Mutating a minibinder against a bacterial RelE/ParE family toxin

Target, a type II toxin-antitoxin system toxin: MRLQVLFEPEARDELRAARDWYEDAQPGLGEDLIVEVETTIERIVRWPELAPRLLVPERSRPVRRAPLRRFPFGLVYVVIEDTLWVLAVAHSRRRPYYWRDCLSP

Starting binder, 73 residues: MARELVREFAEEMKRRILSGEATIEELVRLSEEYLRRIEETDDPYKDDIADLFLSTGWDFLEAFERGDLDYFR

The two are predicted to dock like this:
């Protein structure tokens, strides 16, 4: 419970831009995105080392990516001491729920 | 294939949870081990498989913490 969460300025801008885009597309959808980002951050804070690494530089702190479930974005983050730094809210090339097709029989 | 690793992961998690003797710490360690194995593959769909792994692991850990054994069966 000591992990602080901070957004890099560029990540904050990316999130705001995504929120605005979805809200223009459908009222309430931007709010849904924000809620899912918050939920995903809570999962990351609980188990910060479960998300796959994006970069594996020698003896560097790992950068990890956790996808949102319903939106085509991932949170790119690093943990430094007691802080979780969100480095990017990165658009993926995939639709939300793409993992559902992999789980089908 | 790396997709088989996710299936193995899910089955092993279920087996340990349904045994009645698993701890959250044990389940987290198991999850970290499977992540490492997935990351070590050179499967061209590794990133998609890792996303599926993460979604599965988070759902299982949360269901375990809330005591929802029916979730696993």
């Amino acid at each position: 419970m000591r992990l602080q969460v901070l957004f890099e300025p560029e990540a904050r801008d990316e999130l705001r831009a995504a929120r605005d885009w979805y809200e223009d597309a459908q009222p309430g959808l931007g709010e849904d995105l924000i809620v899912e980002v918050e939920t995903t951050i809570e999962r990351i804070v609980r188990w910060p080392e479960l998300a796959p690494r994006l970069l594996v530089p020698e003896r560097s702190r790992p950068v990890r990516r956790a996808p949102l479930r319903r939106f085509p974005f991932g949170l790119v983050y690093v943990v430094i001491e007691d802080t979780l730094w969100v480095l990017a809210v990165a658009h993926s090339r995939r639709r939300p729920y793409y993992w559902r097709d992999c789980l089908s029989p | 294939m790396a997709r088989e690793l996710v299936r193995e992961f899910a089955e092993e998690m279920k087996r340990r949870i349904l045994s009645g003797e698993a701890t959250i710490e044990e389940l987290v360690r198991l999850s970290e081990e499977y992540l490492r194995r997935i990351e070590e593959t050179d499967d061209p769909y590794k990133d998609d498989i890792a996303d599926l792994f993460l979604s599965t692991g988070w759902d299982f850990l949360e269901a375990f913490e809330r005591g929802d054994l029916d979730y696993f069966r």

The site on the target comprises a helix bearing T40, R43, I44 and R46, a loop from W47 to R53, and a strand from R64 to P67 that leads into L68 and R69. The binder faces it with helices 2 and 3. All structures and binding effects here are computed, not measured. Each mutant is made from, and compared with, the best design so far, called the reference.

Mutant 1. S31→I replaces a small polar residue in binder helix 2 that rests against target L50. Predicted affinity sinks below the reference. Isoleucine still touches L50, but binder L35 loses that leucine and binder E39 loses its hydrogen bond to the target R53 backbone. The branched side chain may be nudging the helix out of place.

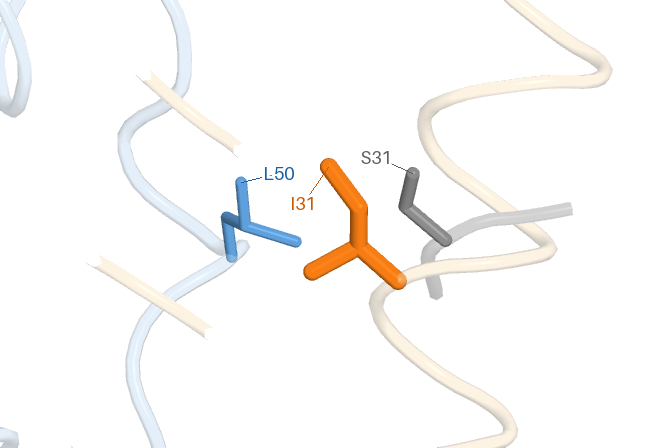
S31→I beside target L50, with the old side chain gray, the new one orange and target residues blue. Dashes in these pictures mark polar contacts in a single prediction; the text goes by what most predictions agree on, which may be fewer bonds.

Mutant 2. D51→F, in binder helix 3, removes an aspartate that pairs with target R65 and leans on P67. The mutation is expected to make a worse binder. The ring meets target P67 and R69, and the salt bridge is gone. Either the lost charge or the added bulk could be responsible.

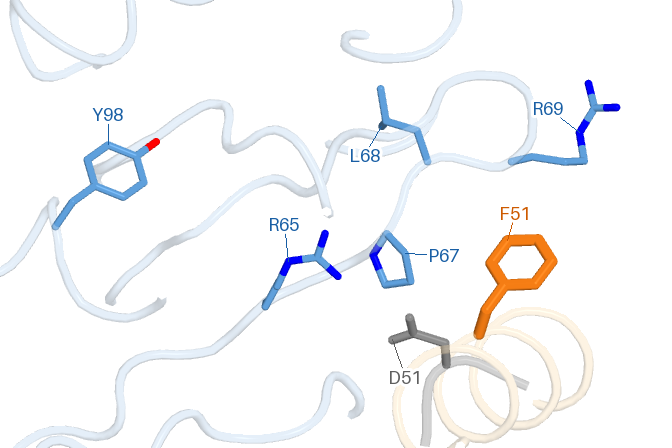
D51→F with target R65, P67 and R69.

Mutant 3. L35→E puts a charge in binder helix 2, where leucine lies against target L50 and P52. Computed binding goes down sharply. Glutamate keeps P52 and hydrogen-bonds to the target R53 backbone, but gives up L50. One hydrogen bond probably cannot repay the cost of stripping water from a carboxylate on this nonpolar patch.

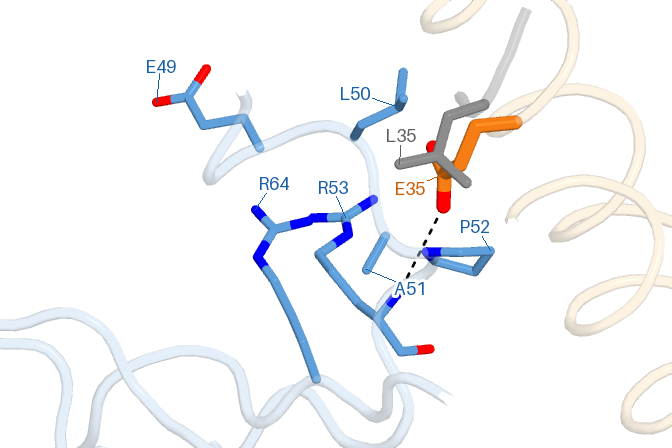
L35→E with target L50, P52 and R53.

Mutant 4. W58→E replaces the helix 3 tryptophan that nestles among target T40, R43, I44, W47 and A66. In the prediction, it underperforms the reference by a wide margin. The binder cannot be placed reliably, so there are no new contacts to interpret. Presumably a short acid is a poor substitute for an indole in a largely hydrophobic pocket.

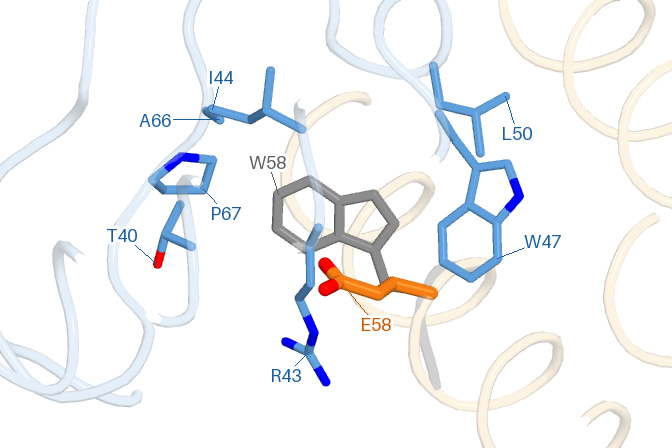
W58→E overlaid on the reference pose, with target T40, R43, I44, W47 and A66.

Mutant 5. V28→T swaps a methyl for a hydroxyl at a helix 2 position that only grazes target W47 and L50. Predicted affinity rises above the reference. Threonine sits against W47 and hydrogen-bonds to it, while binder F53 gains contact with target L50. The likely advantage is a polar bond added with almost no change in shape. T28 is carried forward.

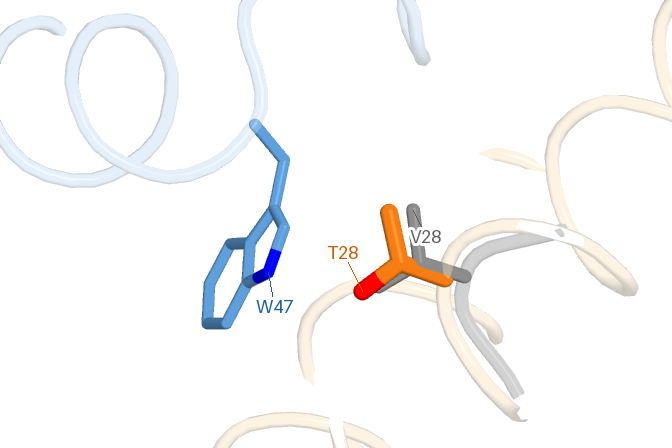
V28→T beside target W47.

Mutant 6. E39→A trims a helix 2 glutamate that, in the new reference, both hydrogen-bonds to the backbone of target R53 and forms a salt bridge with its side chain. This makes for a much worse binder in the model. Alanine has no lasting contact with the target, and the bond from binder T28 to target W47 also disappears. E39 appears to fasten this end of the helix.

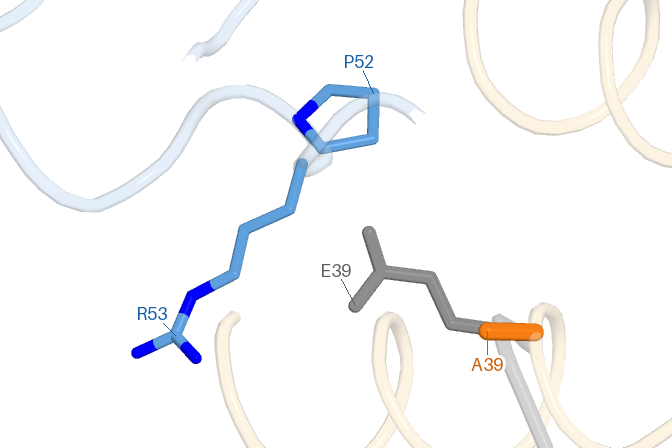
E39→A with target P52 and R53.

Mutant 7. W58→F offers a smaller aromatic to the pocket lined by target T40, R43, I44, W47 and A66. Predicted binding drops steeply. Phenylalanine retains R43 and W47 and picks up L50, but no longer reaches T40, I44 or A66. Taken with the glutamate mutant, this suggests that the pocket needs the full size of tryptophan as well as its hydrophobicity.

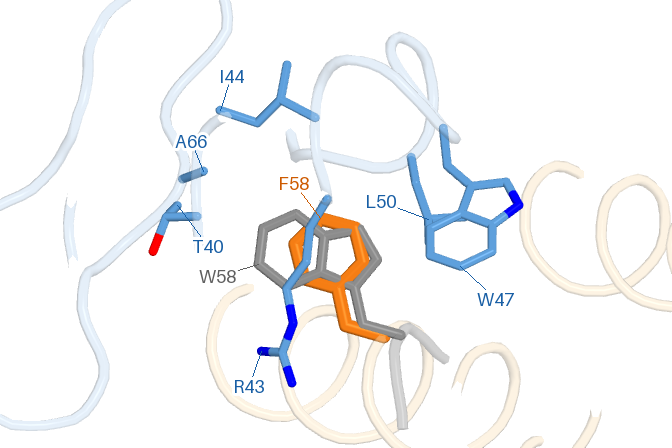
W58→F among target T40, R43, I44, W47, L50 and A66.

Mutant 8. A50→V enlarges a helix 3 alanine that contacts target P52. Its computed standing is far below the reference. No dependable arrangement of the complex emerges, so contacts cannot explain the result. My guess is that the proline approaches too closely to admit two more methyl groups.

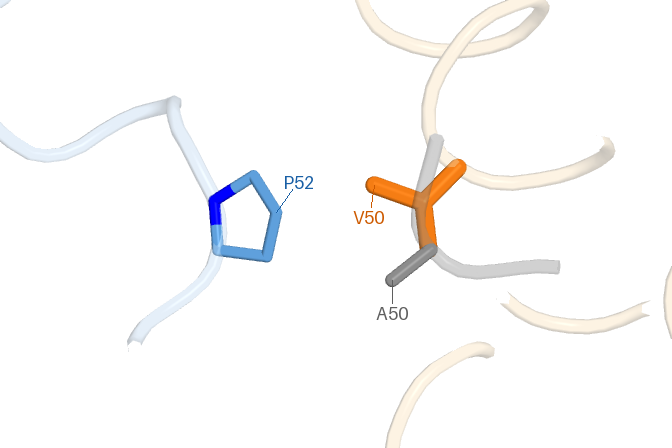
A50→V beside target P52.

Mutant 9. S55→F exchanges a helix 3 serine, hydrogen-bonded to target R69, for an aromatic ring. The mutant's predicted affinity climbs above the reference. The hydrogen bond goes, but phenylalanine spreads across target P67, L68 and R69, and binder L54 now reaches P67 too. Covering this surface, including the flank of the arginine, seems worth more than one exposed polar bond. F55 joins T28 in the reference.

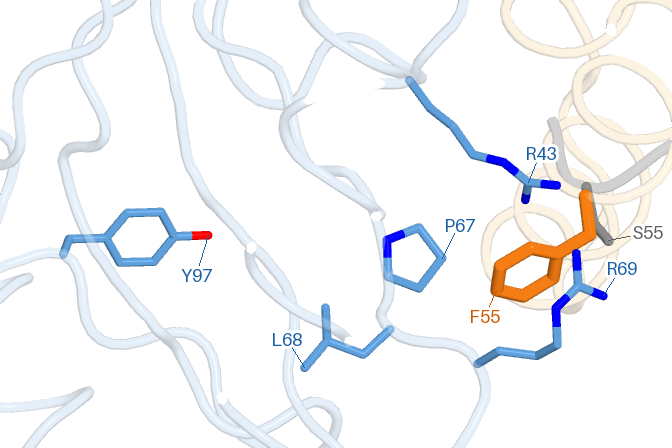
S55→F with target P67, L68 and R69.

Mutant 10. F53→V shrinks a binder helix 3 residue that now merely brushes target L50. The model makes this a worse binder. Valine has no consistent target contact, binder S31 leaves L50, and binder E39 loses both polar links to target R53. Since the losses fall on helix 2, the phenylalanine may serve mainly to brace the binder's helices.

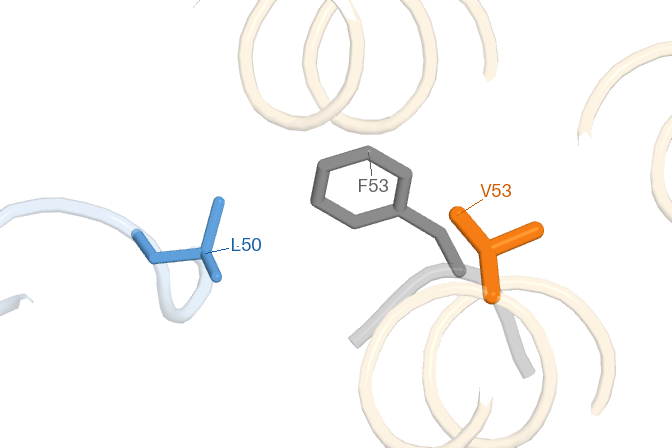
F53→V near target L50.

Mutant 11. L35→I moves the branch point of the binder leucine that covers target L50 and P52. Predicted binding stays about where it was. Isoleucine keeps only P52, while binder R36 comes up against the like-charged target R53. Both this mutant and L35→E lose L50, so the glutamate's penalty more likely came from its charge. The reference keeps leucine.

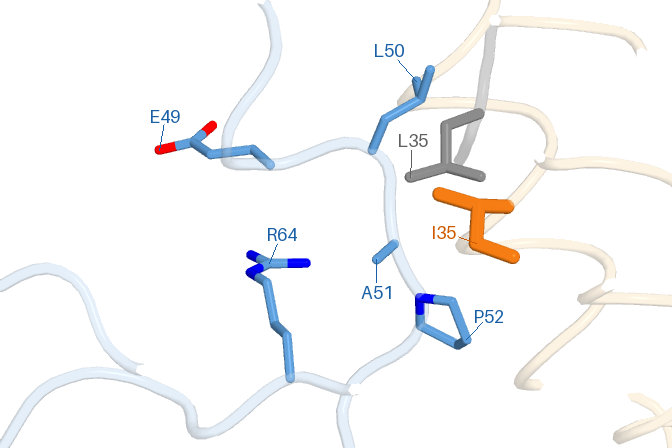
L35→I with target L50 and P52.

Mutant 12. W58→E returns, now alongside T28 and F55, with the tryptophan still touching target T40, R43, I44, W47 and A66 beforehand. It is computed to fall far short of the reference. Again the binder finds no trustworthy placement. The contacts added at 28 and 55 apparently cannot make up for vacating this pocket.

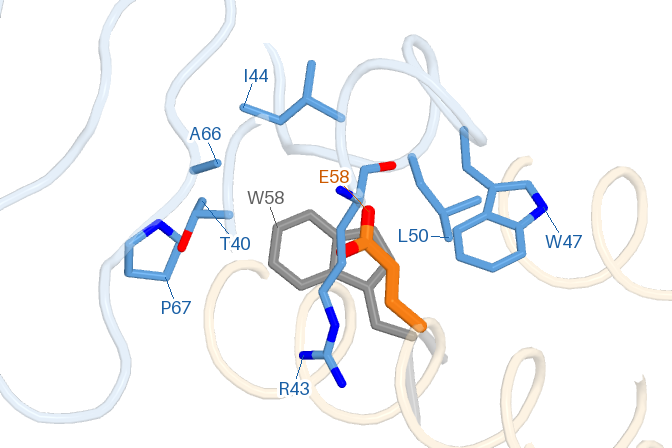
W58→E superposed on the reference pose, with target T40, R43, I44, W47 and A66.

Mutant 13. E39→K reverses the charge of the binder residue that grips the backbone and side chain of target R53. Predicted affinity sinks well below the reference. Lysine only skims target P52, and binder T28, L35 and A50 each lose a packing contact. Repulsion may contribute, but alanine also fared badly, so the missing carboxylate is the simpler explanation.

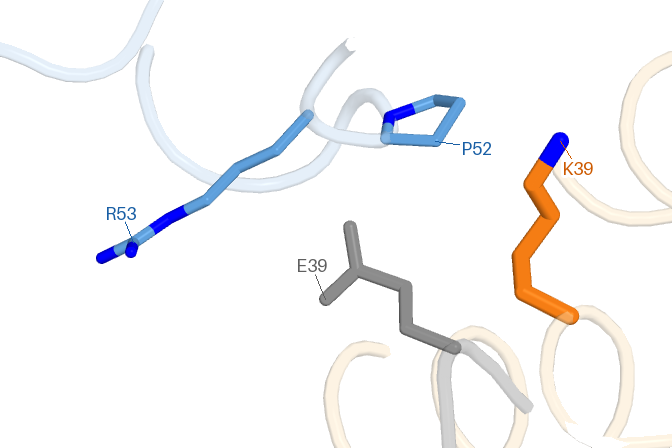
E39→K with target P52 and R53.

Mutant 14. L61→I changes the shape of a helix 3 residue lying on target W47. The result is predicted to be a much worse binder. Isoleucine still touches W47, binder S31 loses target L50, and binder D48 and L52 make new contacts with target R94 and L103, respectively. These distant changes suggest a shifted pose, perhaps provoked by the beta branch, though they do not explain the size of the loss.

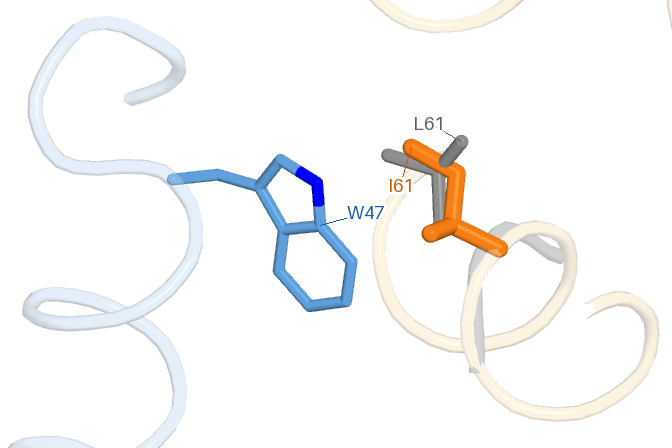
L61→I beside target W47, with the old binder laid onto the new pose.

Mutant 15. D51→F is tried on the present reference, where the binder aspartate touches target P67 but no longer pairs with R65. Computed binding goes down. The ring contacts target P52 and P67, while binder F55 loses target L68. With no salt bridge to forfeit this time, bulk becomes the likelier cause in both phenylalanine mutants.

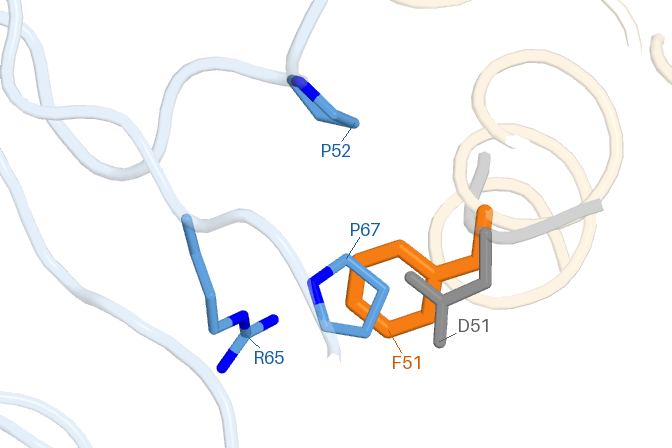
D51→F with target P52, R65 and P67.

Mutant 16. D51→T puts a compact, neutral residue in place of the same aspartate against target P67. In the prediction, it roughly matches the reference. Threonine preserves the P67 contact, which supports the idea that size matters more than charge here. The reference keeps aspartate.

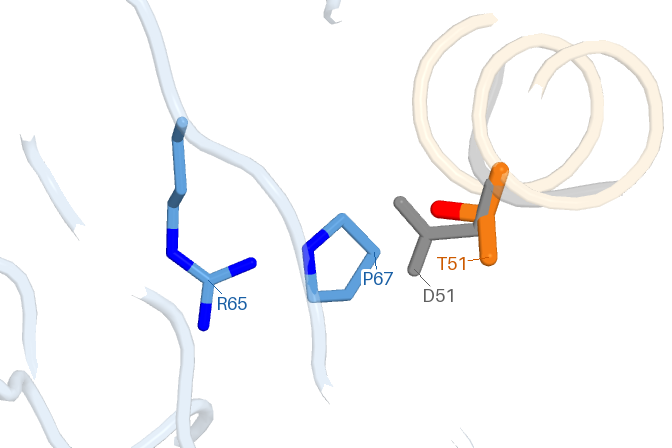
D51→T with target R65 and P67.

Mutant 17. F53→R introduces a long, charged side chain where the binder phenylalanine lightly touches target L50. Predicted affinity falls below the reference. Arginine hydrogen-bonds to the L50 backbone, but binder T28 stops packing against target W47, L35 leaves target L50, and E39 loses its backbone bond to target R53. As with valine, helix 2 contacts suffer, consistent with a supporting role for the ring.

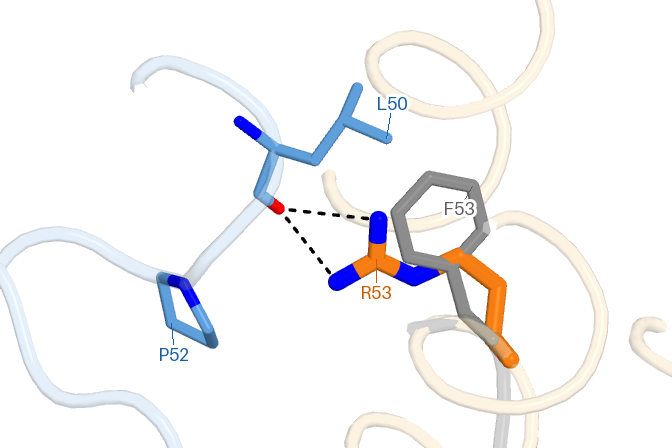
F53→R with target L50 and P52.

Mutant 18. E62→A shortens a helix 3 glutamate that lies along target R43 and W47 and forms a salt bridge with R43. The mutation is expected to make a worse binder. Alanine hardly reaches either residue, and a new contact between binder L52 and target W99 does not compensate. Both the charge and the length of glutamate probably help.

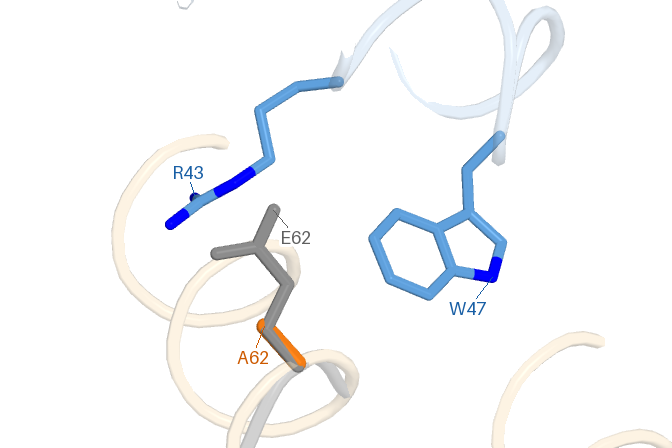
E62→A with target R43 and W47, the old binder laid onto the new pose.

The best design overall is mutant 9, carrying V28→T and S55→F. It is predicted to bind far better than the starting design, and its interface is modelled with confidence.

Final binder: MARELVREFAEEMKRRILSGEATIEELTRLSEEYLRRIEETDDPYKDDIADLFLFTGWDFLEAFERGDLDYFR

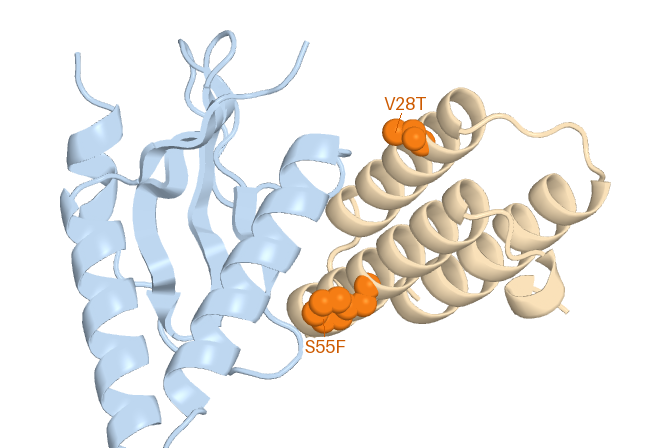
The final complex, with the target pale blue, the binder pale orange and side chains that differ from the start as orange spheres.

For this target, the predictions favor a hydrophobic center with well-placed polar groups around it. Binder position 58 needs tryptophan to fill the pocket between target T40, R43, I44, W47 and A66. Phenylalanine at binder 55 covers target P67 to R69, while leucine at 61 and threonine at 28 engage target W47. Binder 35 takes leucine or isoleucine against target P52, and phenylalanine at binder 53 seems to support the interface from behind.

The target's arginines call for acids, with binder E39 on R53 and E62 on R43. Binder D59 and E65 also form salt bridges, and L54 packs centrally, but none of these three was mutated. The predictions argue against added bulk at binder 31, 50 and 51, a negative charge at 35, isoleucine at 61, a smaller residue at 58, and removing the carboxylate at 39 or 62.